# Fitting an antibody to a DUF4354 protein

A tyrosine sits in a loop at one side of this binding site, offering an aromatic ring to pack against. It belongs to our target, a DUF4354 family protein from Enterobacteriaceae, and the binder is an antibody Fv. Structures and binding effects here are all computed predictions, with nothing measured in the lab.

Target: MIIQAIPSSEETVVVEGKPMYEKTFKVVVYSKAKEPIELTGYVGCYKAFDEKGKEFDGRMVQADLLGTLKEGAKEGEISFVSDDESIYNAKFVKWSKDCPKLAKHPQ

Starting design: VH: QVQLQESGPGLVKPSETLSLTCAVSGYSIFKYQIFGWIRQPPGKGLEWIGSISHSGSTKYNPSLKSRVTISVDTSKNQFSLKLSSVTAADTAVYYCAGQSLFLYGGLNWGQGTLVTVSS VL: QSVLTQPPSVSAAPGQKVTISCSGSSSIMDSTAVSWYQQLPGTAPKKLIYDDNKRASGIPDRFSGSKSGTSATLGITGLQTGDEADYYCGTAENQYVWVFGGGTKLEIK

Computed backbone of the complex, before any changes:
């Protein structure tokens, strides 16, 4: 499975009265595998990383990037949010099995 | 603090389209909300119909997917349900609901509206 | 079959305690947060418990939630006749896909 992510915006947002930093990527997820890959919340989640390996959790994932992936591609946007401005250094998006529960507050 | 209110006709004829709107208030960041529709036939359990983000990205219950369209109008803080080709089996209380991606857990529910499919 | 399994009914006398179970696969129960909803007759579901064990605003502490292994549990102590309702557990597979148990009818006898 290959994930290509291109930055599309960097913005500030207010979440529950707190300023946060938002970085959005346009994402393509591609698989040549004949076996289905399950991109569901039971299996994992999308995370963003900078070149030093600092990670950021996806907060808004477009629905087309979720579900069963067979030979082919999925496309959509993902917005990542952090109280740390270093999120703007994020360059990579990966599918991870180490995920927070759905609906957790951003840090 | 999030408030949701369903509106639409309570009676729909067979083969026609059921159309409902949900008005959302009490939230400052619409982008980080997932909205959705749930129905409950009389005397039965809860059935998720589908969900939508502010950008219009959707997921639908596979059993209904061919007949369902959910839409969002961010300028009005509203989202809608259209269910085509209805039958008596679509008679239910229809709820709109929302979940914040930044809040801990669970759905905030509208009051519900009964839709009866009858000739 | 529901992805989350609840007993169809439970009953108890006023003043007693009851528990309602909600069972799912390990993948769901380990990776998602469970919520509980009360539906009084003729009304919309109301959130009681979220994030497995946190009470929603205005919910008295005689309502409690817990999760262990593949099961979540709603506990209600000091049962009152007004607690007679249907109780649903729910979770989300992801941001979009919402999942409910079949519901449990609580009868106060």
């Amino acid at each position: 499975m290959i994930i290509q992510a291109i930055p599309s915006s960097e913005e500030t947002v207010v979440v529950e009265g707190k300023p946060m930093y938002e970085k959005t990527f346009k994402v393509v997820v591609y698989s040549k595998a004949k076996e289905p890959i399950e991109l569901t919340g039971y299996v994992g989640c999308y995370k963003a990383f900078d070149e030093k390996g600092k990670e950021f959790d996806g907060r808004m994932v477009q629905a087309d990037l979720l579900g069963t992936l067979k030979e082919g591609a999925k496309e959509g946007e993902i917005s990542f949010v952090s109280d740390d401005e270093s999120i703007y250094n994020a360059k990579f998006v990966k599918w991870s099995k180490d995920c927070p529960k759905l609906a957790k507050h951003p840090q | 603090q999030v408030q949701l209110q369903e509106s639409g006709p309570g009676l729909v004829k067979p083969s026609e389209t059921l159309s409902l709107t949900c008005a959302v208030s009490g939230y400052s960041i619409f982008k980080y909300q997932i909205f959705g529709w749930i129905r409950q036939p009389p005397g039965k359990g809860l059935e998720w119909i589908g969900s939508i983000s502010h950008s219009g990205s959707t997921k639908y219950n596979p059993s209904l997917k061919s007949r369902v369209t959910i839409s969002v109008d961010t300028s009005k803080n509203q989202f809608s349900l259209k269910l085509s080709s209805v039958t008596a089996a679509d008679t239910a209380v229809y709820y709109c609901a929302g979940q914040s991606l930044f809040l801990y857990g669970g759905l905030n529910w509208g009051q519900g509206t009964l839709v009866t499919v009858s000739s | 079959q529901s992805v989350l399994t609840q007993p169809p009914s439970v009953s108890a006398a006023p003043g007693q305690k009851v528990t309602i179970s909600c069972s799912g696969s390990s993948s769901i129960m380990d990776s998602t947060a469970v919520s509980w909803y009360q539906q009084l007759p003729g009304t919309a579901p109301k959130k009681l418990i979220y994030d497995d064990n946190k009470r929603a605003s205005g919910i008295p502490d005689r309502f409690s939630g817990s999760k262990s292994g593949t099961s979540a549990t709603l506990g209600i102590t000091g049962l009152q006749t007004g607690d007679e309702a249907d109780y649903y557990c729910g979770t989300a597979e992801n941001q979009y896909v919402w999942v409910f148990g079949g519901g449990t009818k609580l009868e106060i006898k």

HC and LC mark the antibody's heavy and light chains, and numbering is sequential along each chain. Every mutant is compared with the template, the best design so far.

## CDR-H3 and the loop around target Tyr42

Q: HC Gly105 only grazes target Ala103. Should HC Gly105→Lys bind worse than the starting template?

A: No, it is predicted to bind far better, and becomes the template. The lysine has no steady partner, and the salt bridge from LC Asp52 to target Lys101 disappears, so contacts don't explain the gain.

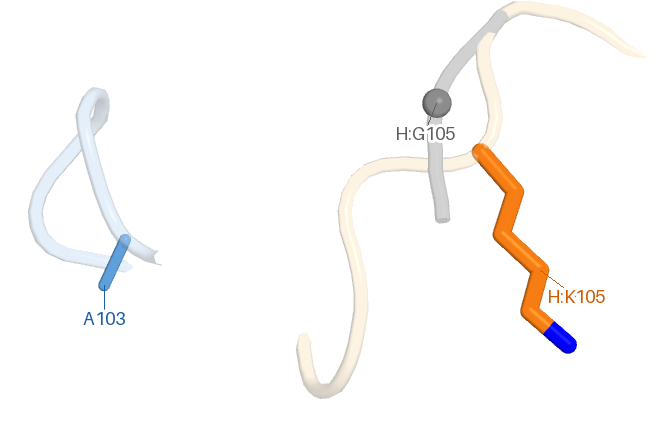
HC Gly105→Lys beside target Ala103, with the old residue gray, the new one orange and the target blue. These views use one predicted model apiece and draw its polar contacts as dashes; some don't hold up in repeat predictions, and the text doesn't count them.

Q: HC Phe102 packs against target Val15, Arg59 and Val81. Is HC Phe102→Ala predicted to bind less well?

A: Yes, much weaker binding is predicted. Alanine makes only a backbone hydrogen bond to target Arg59, and the pose shifts. A methyl group is probably too small to cover this greasy patch.

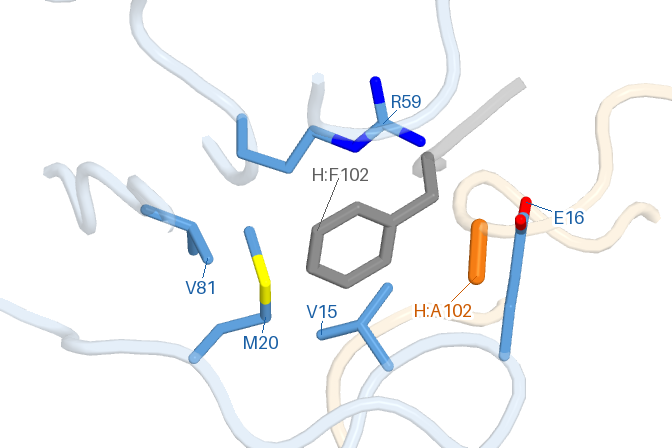
HC Phe102→Ala with target Val15, Arg59 and Val81.

Q: LC Ser31 rests on target Tyr42. With LC Ser31→Asp, would binding get stronger?

A: No, it is predicted to weaken sharply. Aspartate leaves the ring and just brushes target Lys101. A larger, charged group likely fits poorly against the aromatic surface.

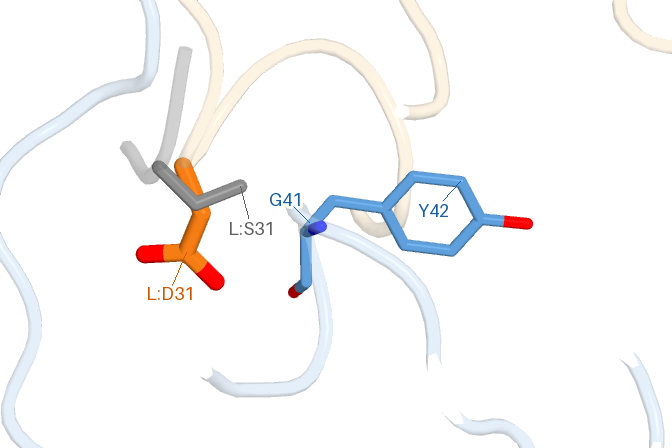
LC Ser31→Asp near target Gly41 and Tyr42.

Q: HC Leu101 packs on target Arg59 and Met60. Does HC Leu101→Glu weaken or strengthen the association?

A: It weakens it in the model. Glutamate stays on target Met60 but loses Arg59, despite their opposite charges. The spot seems to prefer a nonpolar side chain.

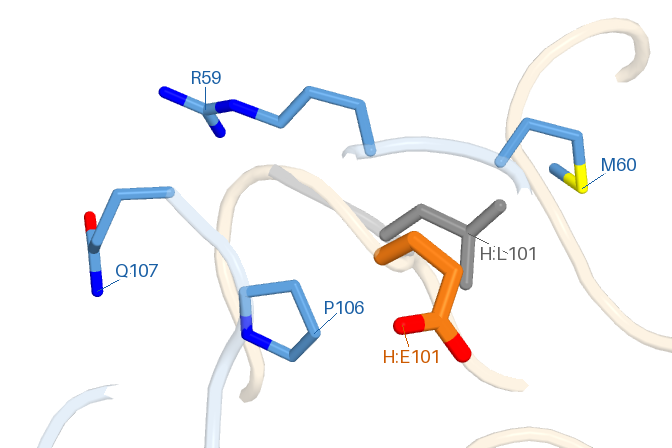
HC Leu101→Glu with target Arg59 and Met60.

Q: LC Ser31 lies against target Tyr42, and LC Asn94 against target Leu66. Does combining LC Ser31→Thr with LC Asn94→Gly reduce binding?

A: Yes, predicted binding drops steeply. Both new residues make only glancing contact, and LC Glu93 loses its backbone hydrogen bond to target Gly41. Threonine's branching or glycine's flexibility could be responsible.

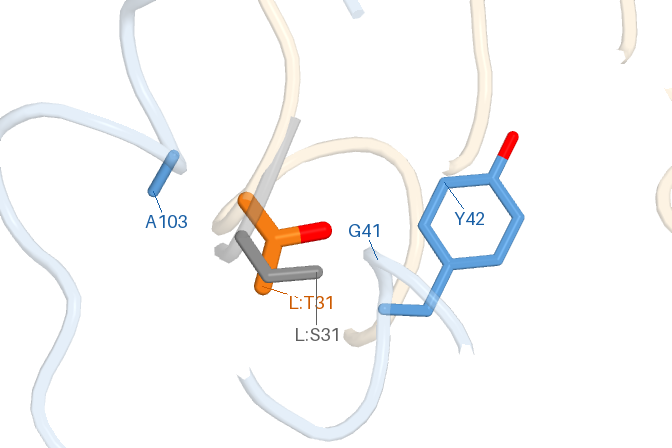
LC Ser31→Thr near target Gly41, Tyr42 and Ala103.

## Around target Met60 and Val61

Q: HC Tyr32 hydrogen-bonds to target Glu22 and packs on it, Met60 and Val81. Would HC Tyr32→Gln lose grip?

A: Yes, the modelled grip loosens greatly, and no reliable pose emerges. Glutamine can hydrogen-bond, but presumably cannot replace the ring's broad packing surface.

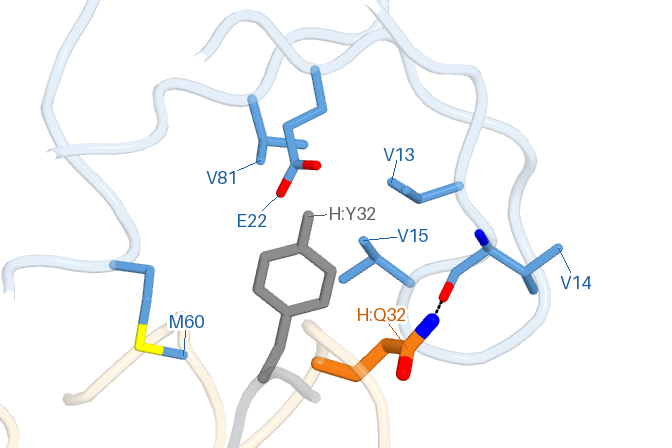
HC Tyr32→Gln with target Glu22, Met60 and Val81.

Q: LC Thr91 has no steady partner, while LC Tyr96 packs on target Met60, Gln62, Ala63 and Leu66 and hydrogen-bonds to the Val61 and Ala63 backbone. Should LC Thr91→His with LC Tyr96→Thr bind worse?

A: Yes, far worse by prediction, with the placement uncertain. Losing such a well-connected tyrosine is a plausible cause, though the histidine may contribute.

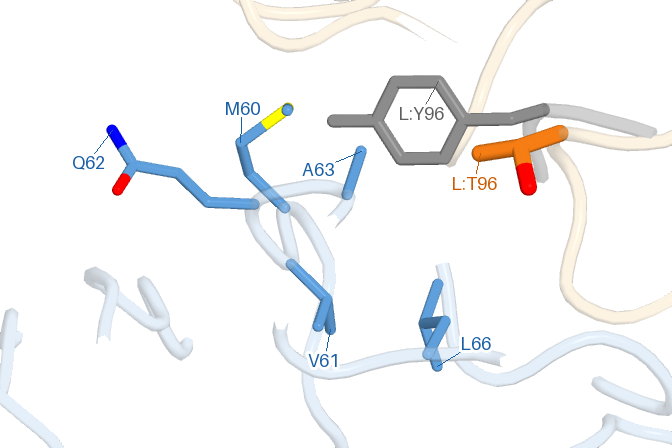
LC Tyr96→Thr, laid onto the template's pose, with target Met60 to Ala63 and Leu66.

Q: LC Thr32 touches target Tyr42, and LC Gln95 packs on target Val61 and hydrogen-bonds to its backbone. Would one expect LC Thr32→Gly with LC Gln95→Asn to bind less well?

A: Yes, much weaker binding is predicted, and the model cannot settle on a pose. Both mutations shorten a contacting side chain, and this mutant cannot separate their effects.

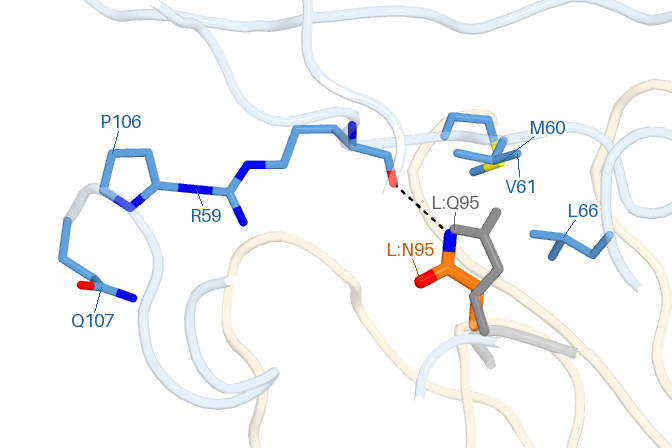
LC Gln95→Asn with target Arg59, Met60 and Val61.

## Target Tyr42 and the patch at Val15

Q: HC Gln99 makes no lasting contact, and LC Thr32 packs on target Tyr42. With HC Gln99→Tyr and LC Thr32→Val, would binding strengthen?

A: Yes, predicted binding improves, and both mutations enter the template. Valine keeps the ring contact, while the new tyrosine has no steady partner. Trading a hydroxyl for a methyl may suit target Tyr42, but neither mutation can be credited alone.

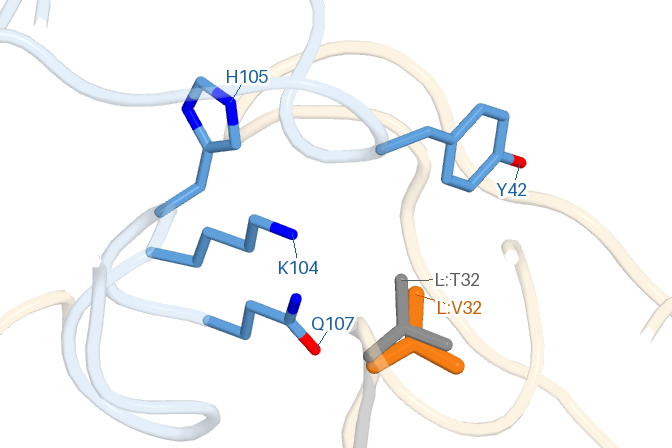
LC Thr32→Val with target Tyr42 and His105.

Q: HC Ser57 hydrogen-bonds to the backbone of target Ala63, and HC Phe102 covers target Val15, Arg59 and Val81. Does HC Ser57→Arg with HC Phe102→Leu weaken or strengthen the association?

A: It greatly weakens the computed association, leaving no trustworthy pose. Added bulk at one site or a lost ring at the other could be the cause.

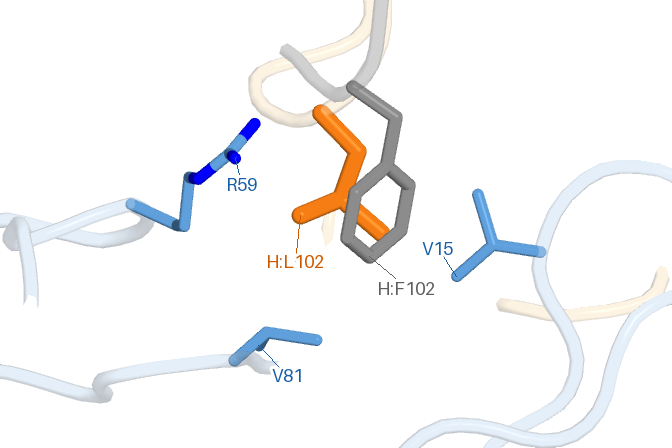
HC Phe102→Leu with target Val15, Arg59 and Val81.

Q: LC Ser31 still sits on target Tyr42. Does LC Ser31→Ala reduce binding?

A: No, it increases predicted binding and joins the template. Alanine keeps the ring contact and adds a backbone hydrogen bond to target His105, while HC Tyr99 and HC Tyr104 gain packing on the target's C-terminal stretch. Given the aspartate and threonine mutants, small and nonpolar seems the best fit.

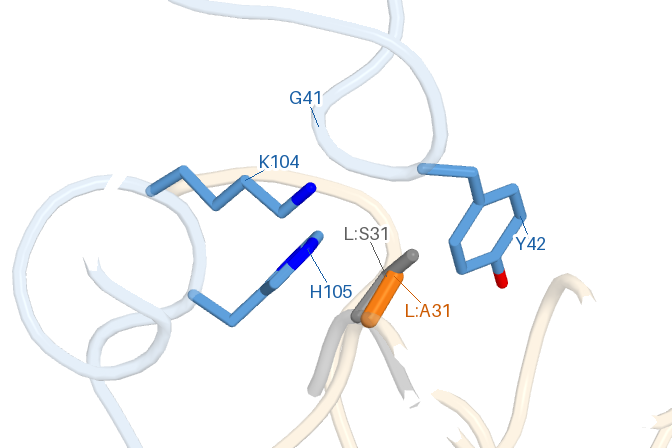
LC Ser31→Ala with target Tyr42 and His105.

Q: HC Phe102 packs on target Val15, Arg59 and Val81. Would HC Phe102→Leu alone lose grip?

A: No, the modelled grip stays about the same, and the template keeps phenylalanine. Leucine reaches all three partners. Since alanine falls short, hydrophobic bulk appears to matter more than aromaticity.

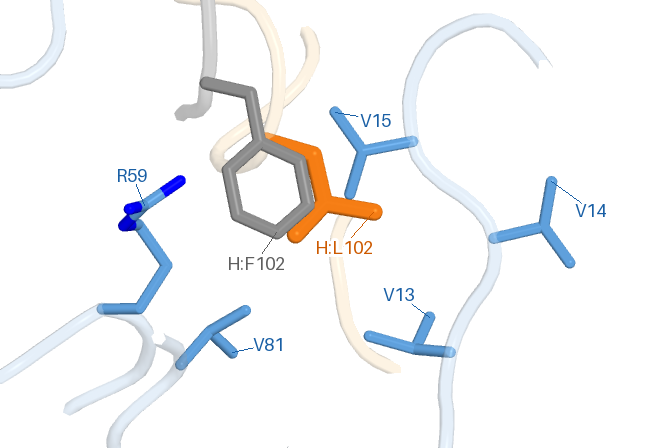
HC Phe102→Leu against target Val15, Arg59 and Val81.

Q: HC Leu103 leans on target Glu16. Should HC Leu103→Gln bind worse?

A: No, it is predicted to bind about as well, so leucine stays. Glutamine keeps the packing and adds a hydrogen bond to target Glu16. That bond may merely replace one with water, or be offset by contacts lost nearby.

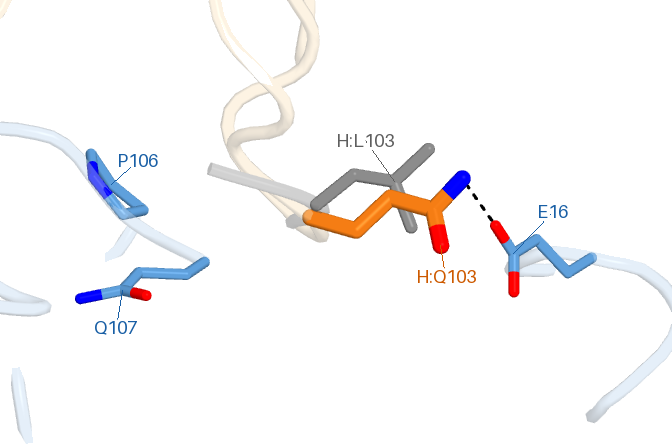
HC Leu103→Gln with target Glu16.

## Along target Arg59 to Ala63

Q: HC Ser57 packs on target Gln62 and hydrogen-bonds to the Ala63 backbone. Is HC Ser57→Arg alone expected to bind less well?

A: Yes, far weaker binding is predicted, with no dependable pose. Arginine is probably too long for a spot so near the target's backbone. This mutation could by itself account for the earlier loss alongside HC Phe102→Leu.

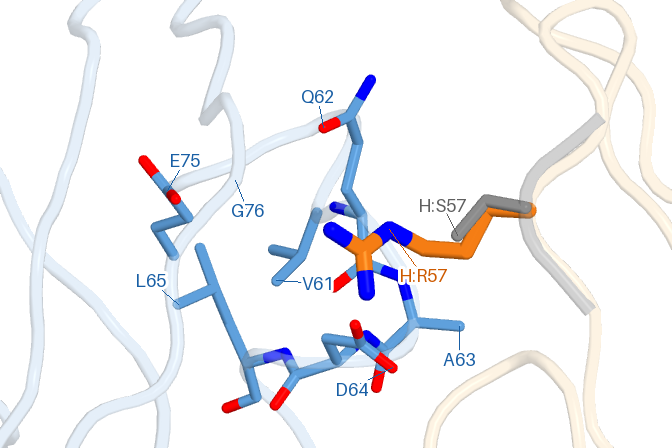
HC Ser57→Arg, laid onto the template's pose, with target Gln62, Ala63 and Asp64.

Q: HC Tyr104 hydrogen-bonds to target Arg59 and the Leu102 backbone, and packs on Leu102, His105 and Pro106. With HC Tyr104→Gly, would binding get stronger?

A: No, it is predicted to weaken instead. Glycine holds no steady contact. The tyrosine likely helps by spanning the target's strand and C-terminal stretch.

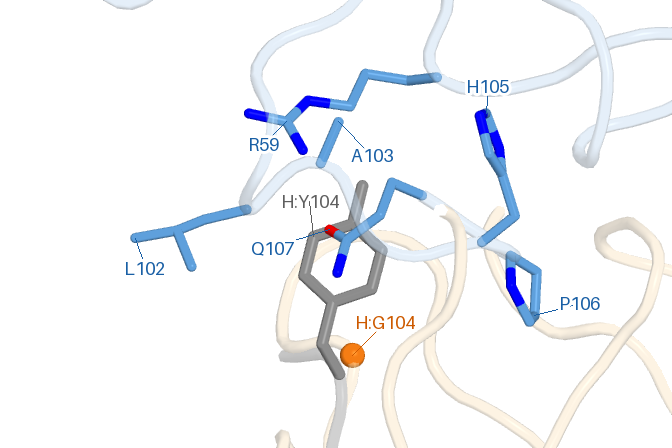
HC Tyr104→Gly with target Arg59, Leu102, His105 and Pro106.

Q: LC Gln95 hydrogen-bonds to the backbone of target Arg59 and Val61, and packs on Val61 and Pro106. Does LC Gln95→Asn alone weaken or strengthen the association?

A: It weakens it severely in the model. The pose shifts, and asparagine only skims target Leu102 and Ala103. One methylene shorter, its amide apparently cannot reach the strand.

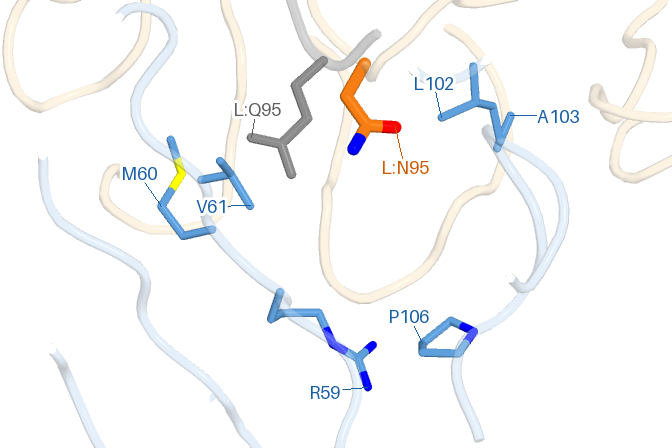
LC Gln95→Asn with target Arg59, Val61, Leu102 and Ala103.

## The whole interface

The best design carries HC Gln99→Tyr, HC Gly105→Lys, LC Ser31→Ala and LC Thr32→Val. It is predicted to bind far better than the start, with a confidently modelled interface.

Final design: VH: QVQLQESGPGLVKPSETLSLTCAVSGYSIFKYQIFGWIRQPPGKGLEWIGSISHSGSTKYNPSLKSRVTISVDTSKNQFSLKLSSVTAADTAVYYCAGYSLFLYKGLNWGQGTLVTVSS VL: QSVLTQPPSVSAAPGQKVTISCSGSSSIMDAVAVSWYQQLPGTAPKKLIYDDNKRASGIPDRFSGSKSGTSATLGITGLQTGDEADYYCGTAENQYVWVFGGGTKLEIK

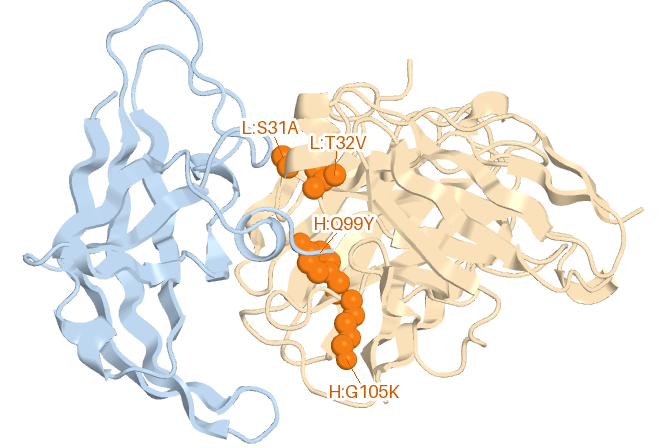
The final complex, with the target pale blue, the binder pale orange and the mutated side chains as orange spheres.

The predictions favor a binder anchored along target Arg59 to Ala63, with glutamine's reach at LC 95, a small hydrogen-bonding serine at HC 57 and leucine at HC 101. They favor tyrosines that both pack and hydrogen-bond at HC 32, HC 104 and probably LC 96.

On either side, the predictions favor a large hydrophobe at HC 102, phenylalanine or leucine, over target Val15 and Val81, and a small alanine at LC 31 against target Tyr42. Lysine at HC 105 is predicted to help for unclear reasons, while valine at LC 32 and tyrosine at HC 99 are supported only as a pair. HC 103 tolerates leucine or glutamine.

The modelled results argue against acids at LC 31 or HC 101, arginine at HC 57, shortening LC Gln95, and replacing the contacting aromatic rings with small or polar side chains.